# Minibinder mutations at the surface of a bacterial MPN domain-containing protein

The target was a bacterial MPN domain-containing protein.

Target sequence: MVLKLDPDPLQAIVAHAESTYPEECCGLLLGSADSTSNAVVEVKPVENCWSAEPALPSELRQALTAPVESLDKTRRYEIAPEAMLAAMREGRDRNLAIVGIYHSHPDQPAVPSECDRQLAWQHYSYVIVSVERGSAIEGRSWRLDANHQFQPEKILQSSSAEMPSENWERMSMGNGRSVSQKPVPHYPV

Starting binder: SKLTPKEKRVKKDRLEKRILISVLQDLIARYEEKIREGTATPKTLEDLKDKKELLAEVERELRNLR

Predicted complex (target, then binder):
């Protein structure tokens, strides 16, 4: 299984993730699908609507021994169904469909959580961008298998198999040259 | 039997609406649980009403695809 995700859509995801740090960003991937791949045509950023309602106010909390554990937008995201419907309608007018969802993991690996797995749909690609201290450092794509378990999905760029100008091998050249500046990509699987 | 391009589009539209219906049903259930627990706020009740109306709209759209 592969996700076709060209540099411009990928950069849009990265920019959204970095600008939203330290909160999780999220959005929709519009495009097309065949039996073996999803192909992204457009990235649709959306508002993260996650809200963890607070525990009862202190004056109403009687006998409570500890606050209920809550998660905020630094570790959770939610896409409003109104945003999904609007994207589905816009996509239909342009002969596109929702093929996936992206979100960011501030200061966490680009690996799905159990919550991500429980809420996931089998036909969608799930792009996760790890943002460490405000900088996107890794992007990975995931899809559910027949057992509702996430499996790695390879990201493929249609203009070339890879963008090697960003993929550097560290090396030391003799004769007083500096260490190699060829970076290693952070989004394969 | 092989599907035409129009039939494939209708199948994709149907799948998208079923996904959205499931998303809305899960969200409504979460709001209703907050009501049962006594933790619902006025925003919870407003959002519940809005999501039920949206669910009815999407369900009607799905029926119109059949």
């Amino acid at each position: 299984m592969v996700l076709k995700l060209d540099p411009d859509p990928l950069q849009a995801i990265v920019a959204h993730a970095e600008s939203t740090y330290p909160e999780e960003c999220c959005g929709l991937l519009l495009g097309s699908a065949d039996s073996t791949s999803n192909a992204v045509v457009e990235v649709k950023p959306v508002e993260n609507c996650w809200s963890a309602e607070p525990a009862l106010p202190s004056e109403l909390r009687q006998a409570l021994t500890a606050p209920v554990e809550s998660l905020d937008k630094t570790r959770r995201y939610e896409i409003a169904p109104e945003a999904m419907l609007a994207a589905m309608r816009e996509g239909r007018d342009r002969n596109l469909a929702i093929v996936g969802i992206y979100h960011s993991h501030p200061d966490q690996p680009a690996v799905p959580s159990e919550c991500d797995r429980q809420l996931a749909w089998q036909h969608y690609s799930y792009v996760i961008v790890s943002v460490e201290r405000g900088s996107a450092i890794e992007g990975r794509s995931w899809r559910l298998d027949a057992n509702h378990q996430f499996q790695p999905e390879k990201i493929l760029q249609s203009s070339s198999a890879e963008m090697p100008s960003e993929n550097w091998e560290r090396m030391s050249m003799g004769n007083g040259r500096s260490v190699s500046q060829k970076p290693v990509p952070h989004y394969p699987v | 039997s092989k599907l035409t391009p129009k039939e494939k589009r209708v199948k994709k539209d149907r799948l998208e609406k079923r996904i959205l219906i499931s998303v809305l049903q899960d969200l409504i259930a979460r709001y209703e649980e907050k009501i049962r627990e006594g933790t619902a706020t006025p925003k919870t009740l407003e959002d519940l009403k809005d999501k039920k109306e949206l669910l009815a709209e999407v369900e009607r759209e799905l029926r119109n695809l059949r």

Every structure and effect described here was computed, and none comes from a binding experiment.

## The two binder helices at target P81, M88 and W121

The first mutant, D13W/E16F in binder helix 1, gave a large predicted loss against the starting design. Binder E16 had rested against target M88 and hydrogen-bonded to the backbone of target I98, while binder D13 only grazed target R92. The mutant could not be placed reliably on the target. Phenylalanine cannot supply that hydrogen bond, and two new aromatic side chains may have crowded the site, but their effects were not separated.

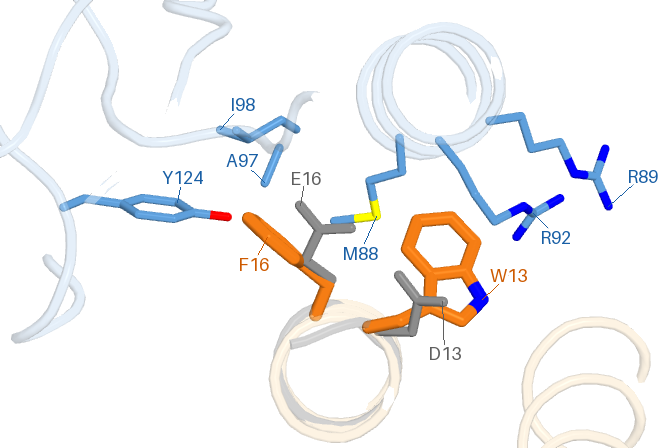
D13W/E16F laid onto the earlier pose, with old side chains in gray, new ones in orange and target residues, including M88, R92 and I98, in blue. Here and below, any dashes link polar atoms that lie close in one sampled model; the text follows the consensus of the predictions, so the two can differ.

With L54G/E61D in helix 2, computed binding went down sharply. Binder L54 had lain against target P81 and E82, and binder E61 had formed a salt bridge with target R89. No dependable complex emerged for the mutant. Glycine removes the packing side chain and tends to loosen a helix, while aspartate has less reach than glutamate, so either could have contributed.

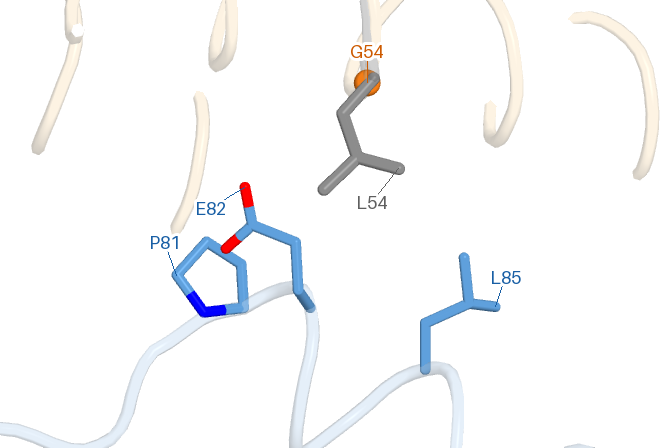
L54G laid onto the earlier pose, beside target P81, E82 and L85.

S22I in helix 1 was disfavored by the calculation. The serine had sat against target W121, and with isoleucine the binder's placement became uncertain. Extra hydrophobic surface beside a tryptophan might seem useful, but isoleucine branches close to the backbone, and that shape may have fitted poorly.

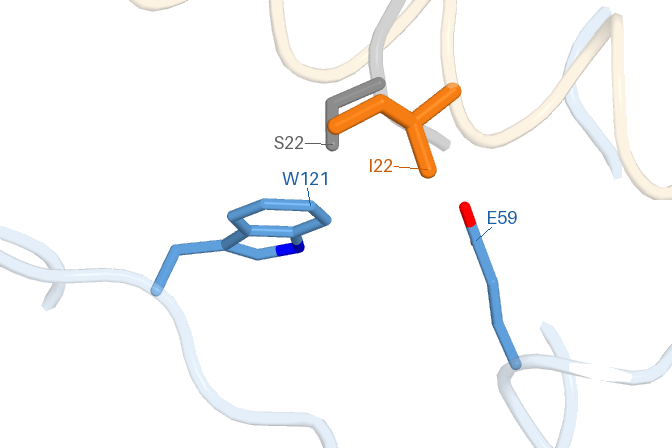
S22I with target E59 and W121.

L54Y in helix 2 left computed binding about the same and was not kept. The binder adopted a different pose, in which the tyrosine only brushed target L85 and R92 instead of taking the leucine's place on target P81 and E82. A similar outcome therefore did not mean that the same interface had survived.

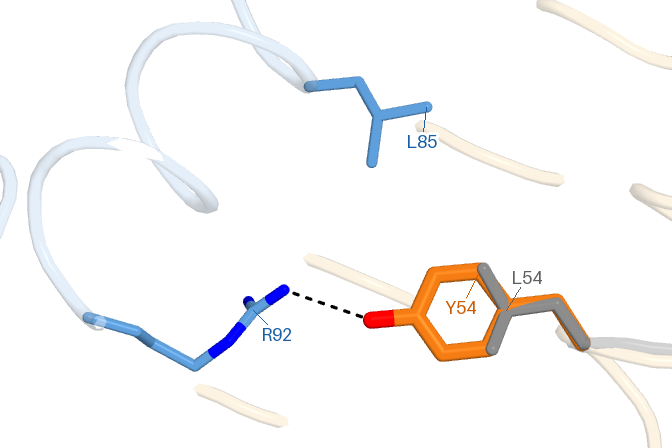
L54Y near target L85 and R92, with the old binder laid onto the new pose.

For S22W/L24M in helix 1, the predicted effect was strongly negative. Binder S22 had contacted target W121, and binder L24 had contacted target P81. The large tryptophan may have been hard to accommodate, or flexible methionine may have fitted the proline less well. Without a trustworthy model of the mutant complex, neither idea could be checked.

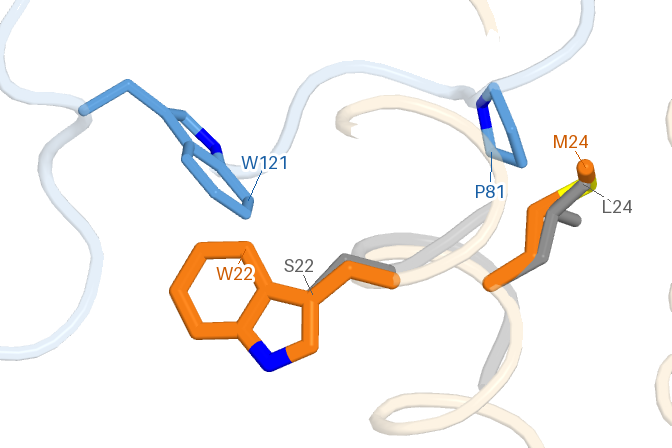
S22W/L24M laid onto the earlier pose, with target P81 and W121.

L20F/L27E, also in helix 1, was expected to hurt greatly. Binder L20 had nestled among target P81, L85 and M88, and binder L27 had also leaned on that proline. The mutant had no well-defined binding mode. This nonpolar patch plausibly suited neither a larger, rigid ring nor an added charge, though one mutation alone could have caused the loss.

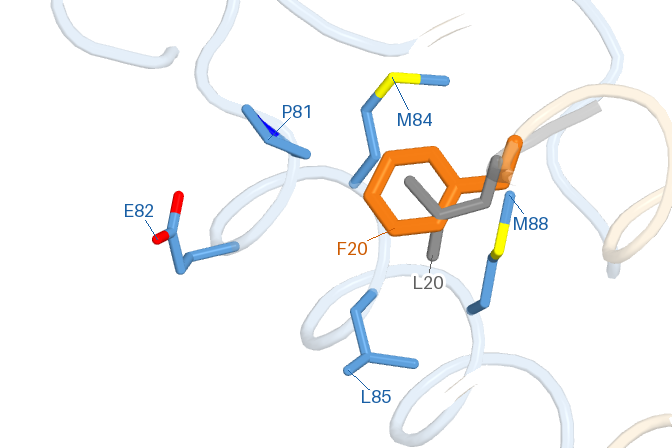
L20F laid onto the earlier pose, among target P81, M84, L85 and M88.

L20A on its own produced a large predicted loss, again with no reliable placement. Alanine is very compatible with a helix, so the likelier cause was the missing bulk against target P81, L85 and M88. This single mutation pointed to binder L20 as a hydrophobic anchor. The starting sequence remained the best design so far.

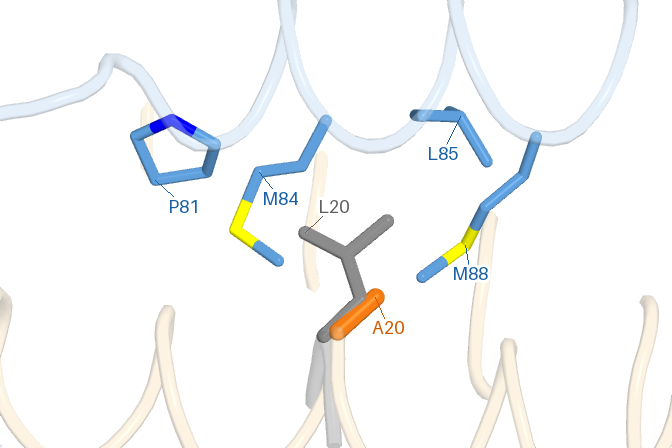
L20A facing target P81, M84, L85 and M88.

## Around target L85 and R92

K17A in helix 1 produced a large predicted gain and became the best design so far. Neither the lysine nor the alanine kept a consistent contact with the target. Elsewhere, however, binder D13 settled against target R92, and binder E61 gained a salt bridge to the same arginine. One reading is that removing a long, positively charged side chain let the positively charged arginine approach the binder more easily.

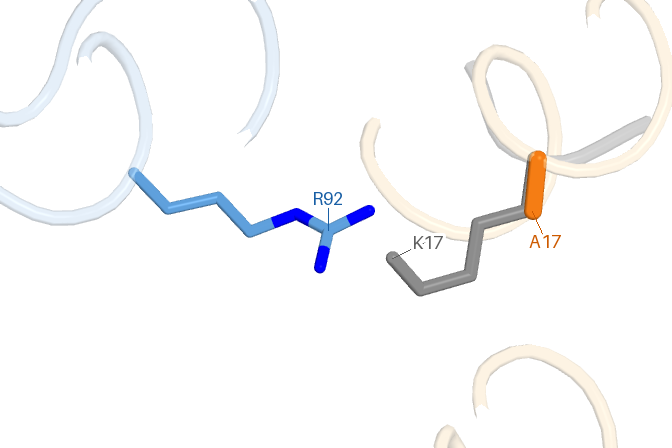
K17A with target R92.

Added to the K17A design, K51Y/L54E in helix 2 made little predicted difference and was set aside. Binder K51 and L54 had both lain against target P81 and E82, with the lysine forming a salt bridge to the glutamate. In a shifted pose, binder Y51 met target L85, and binder E54 paired with target R89 and R92. Binder I19 and V23 gained nonpolar contacts, but binder K12 left target A97, binder D13 left target R92, and binder E16 lost its bond to the target backbone. The gains and losses may have roughly cancelled.

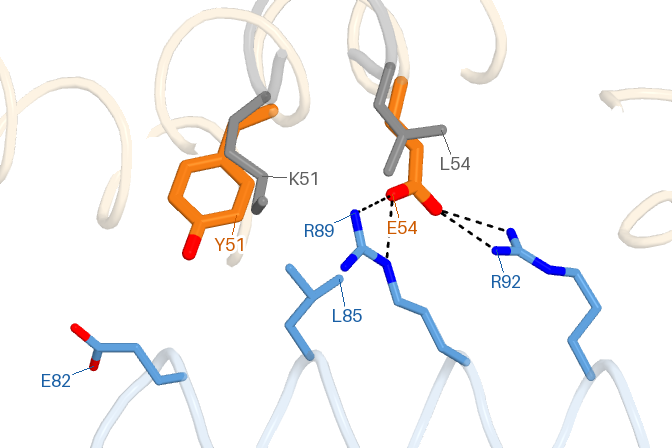
K51Y/L54E with target E82, L85, R89 and R92, the old binder laid onto the new pose.

Computed binding went up with A17L/S22F in helix 1, and both mutations were carried forward. Binder L17 made glancing contact with target L85 and R92, adding reach without restoring the lysine's charge. Binder F22 lay against target W121, as the serine had. A flat ring of moderate size may suit that tryptophan better than branched isoleucine or a second tryptophan, but the gain could not be assigned to either mutation alone.

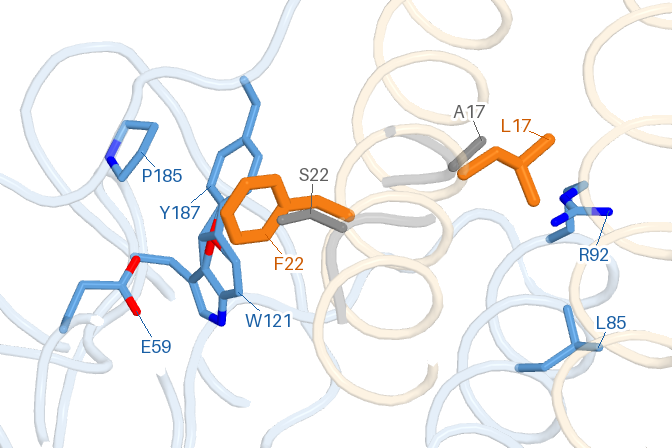
A17L/S22F with nearby target residues, including L85, R92 and W121.

## The target strand at I98 and the flanks of the interface

E16V/D26Y/E57Q, spanning both helices, was strongly disfavored relative to the A17L/S22F design. Binder V16 made nonpolar contacts with target M84, M88 and I98 but lacked the glutamate's hydrogen bond to the I98 backbone. Binder D26 had been near the like charge of target E59, and its replacement touched target L60. Binder Q57 held target R89 through a hydrogen bond in place of a salt bridge.

The pose also shifted. Binder R9, K12 and D13 found new contacts, while D13 lost target R92, binder L20 lost target M88, and binder R30 lost its salt bridge to target E78. The added packing apparently could not make up for the interactions given up.

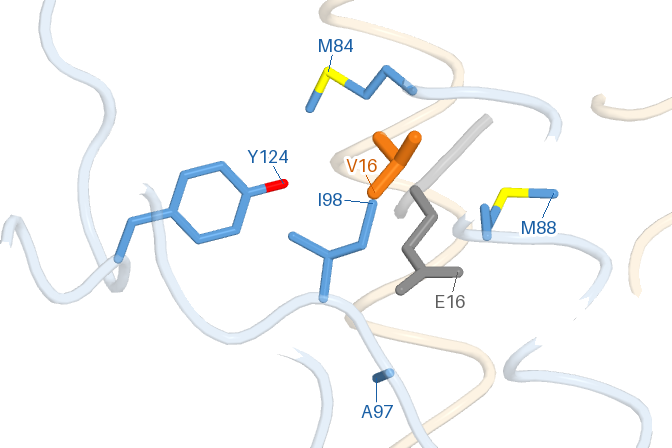
E16V among target M84, M88, A97, I98 and Y124.

L54Y was tried again, now alongside binder L17 and F22, and its predicted effect was strongly negative. The pose changed, with the tyrosine lying against target R89 instead of P81 and E82. The same mutation had been neutral in the starting design. It rearranged the complex both times, which perhaps cost more once the existing arrangement had improved.

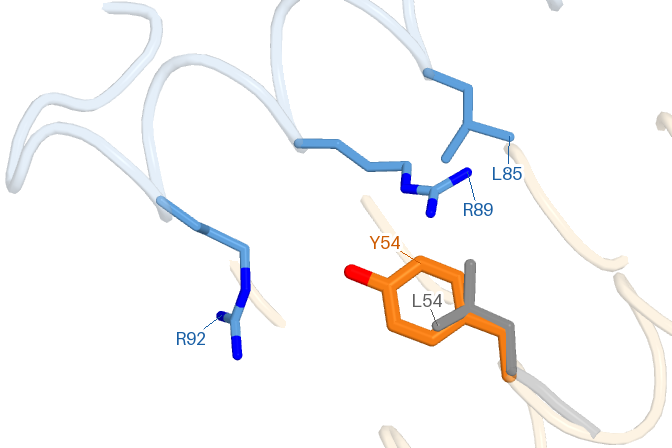
L54Y near target L85, R89 and R92, with the old binder laid onto the new pose.

R18Y/K34S in helix 1 was expected to hurt and was dropped. Binder position 18 had no lasting target contact with either side chain. Binder K34 had hydrogen-bonded to the backbone of target A52 and stretched along target E53, P54 and A55, and the short serine kept none of this. Losing that reach may have outweighed a new salt bridge between binder E37 and target R61, although an indirect effect of R18Y remained possible.

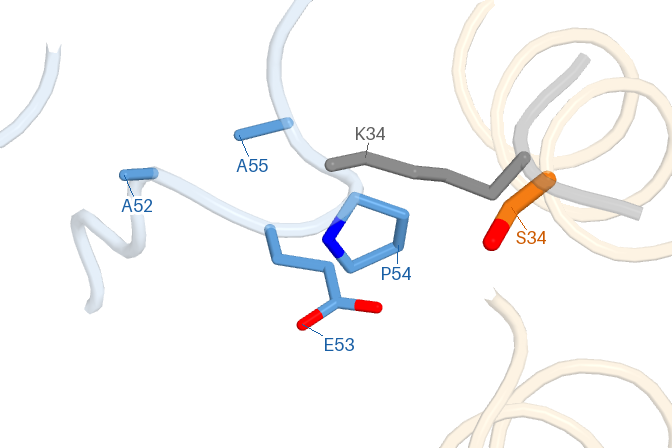
K34S beside target A52, E53, P54 and A55.

With L27S/Y31E/K51R, computed binding fell steeply, leaving the best design so far unchanged. In helix 1, binder S27 still touched target P81 but no longer reached target P54, and binder E31 lost the tyrosine's contacts with target E53 and P54. In helix 2, binder R51 preserved the lysine's interactions with target P81 and E82. As the pose shifted, binder V23 gained target P81, binder L20 lost target M84, and binder L54 moved from target P81 and E82 to L85. The lost packing at binder positions 27 and 31 seemed the likelier cause, but no mutant isolated it.

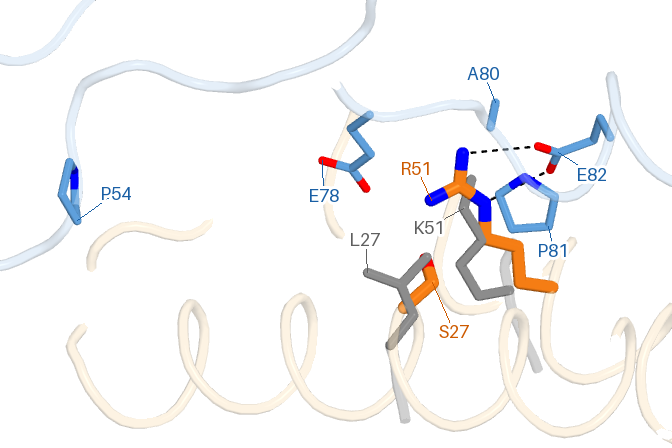
L27S and K51R with target residues including P54, P81 and E82.

K12R/E16Q/L24I in helix 1 was favored by the calculation and became the best design so far. Binder R12 stayed against target A97 and hydrogen-bonded to target N95, whereas the lysine had bonded to the backbone of target L96. Binder Q16 kept the contacts with target M88 and A97 and the bond to the I98 backbone, and now also packed against I98. Binder I24 remained on target P81. A neutral amide is generally easier to bury than a carboxylate, which may have helped at position 16, but the credit belonged to the three mutations together.

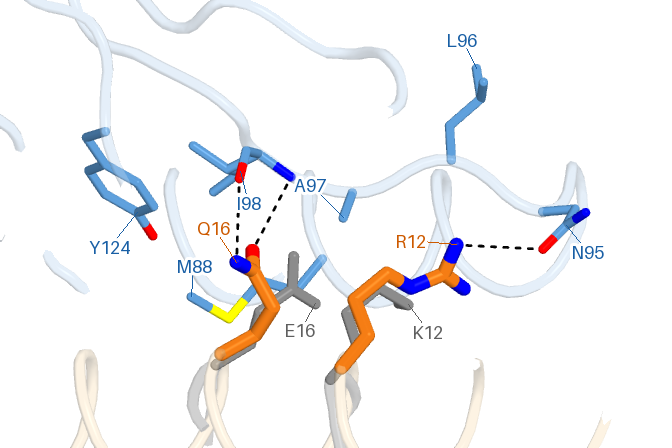
K12R and E16Q with target residues including M88, N95, A97 and I98.

D26S/Y31F in helix 1 was essentially neutral in the calculation and was not adopted. In the best design so far, binder D26 only skimmed target L119, and binder Y31 no longer had a persistent target contact. Neither replacement engaged the target consistently, in keeping with the lack of effect.

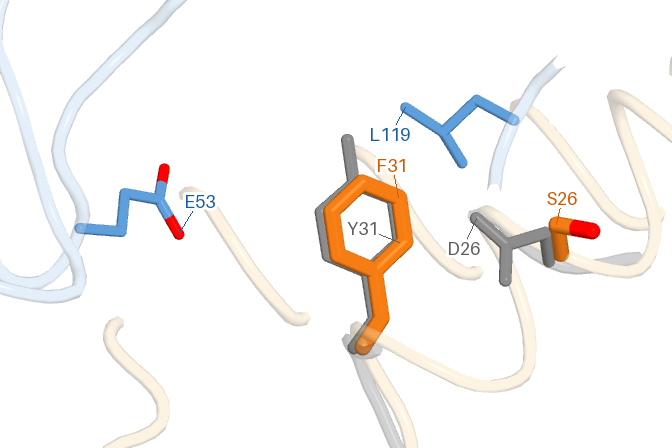
D26S/Y31F with target E53 and L119.

## The interface as a whole

The best design overall carried K12R/E16Q/K17L/S22F/L24I, with position 17 reached by way of alanine. It showed a large predicted gain over the start, and its interface was modelled with confidence.

Final binder: SKLTPKEKRVKRDRLQLRILIFVIQDLIARYEEKIREGTATPKTLEDLKDKKELLAEVERELRNLR

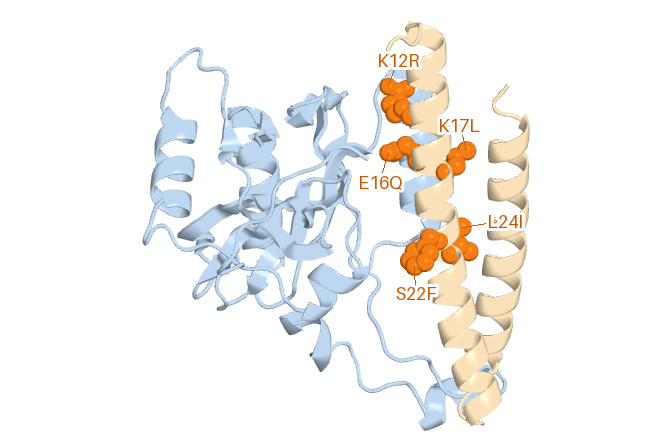
The final complex, with the target in pale blue, the binder in pale orange and side chains that differ from the start as orange spheres.

The predictions favored an aliphatic center against target P81, M84, L85 and M88. Binder L20 spanned this patch, supported by V23, I24 and L27 in helix 1 and L54 and V58 in helix 2. Beside it, binder L15 met target H123, binder I19 met target W121 and Y124, and the ring of binder F22 met W121.

Around that center, the calculation preferred long polar side chains. Binder position 16 appeared to need a hydrogen bond to the target I98 backbone, supplied in the best design by glutamine, while binder R12 reached target N95. Charges were largely complementary: binder R30 and K51 paired with target E78 and E82, respectively, binder E57 with target R89, and binder E61 with target R89 and R92. The clearest single gain came from removing lysine at binder position 17, where the favored designs had an uncharged, nonpolar residue.

On the binder, the predictions argued against alanine at 20, isoleucine at 22 and, in the improved interface, tyrosine at 54. Less directly, because the evidence came from combined mutations, they also discouraged nonpolar residues at 16, polar residues at 27 and a short side chain at 34.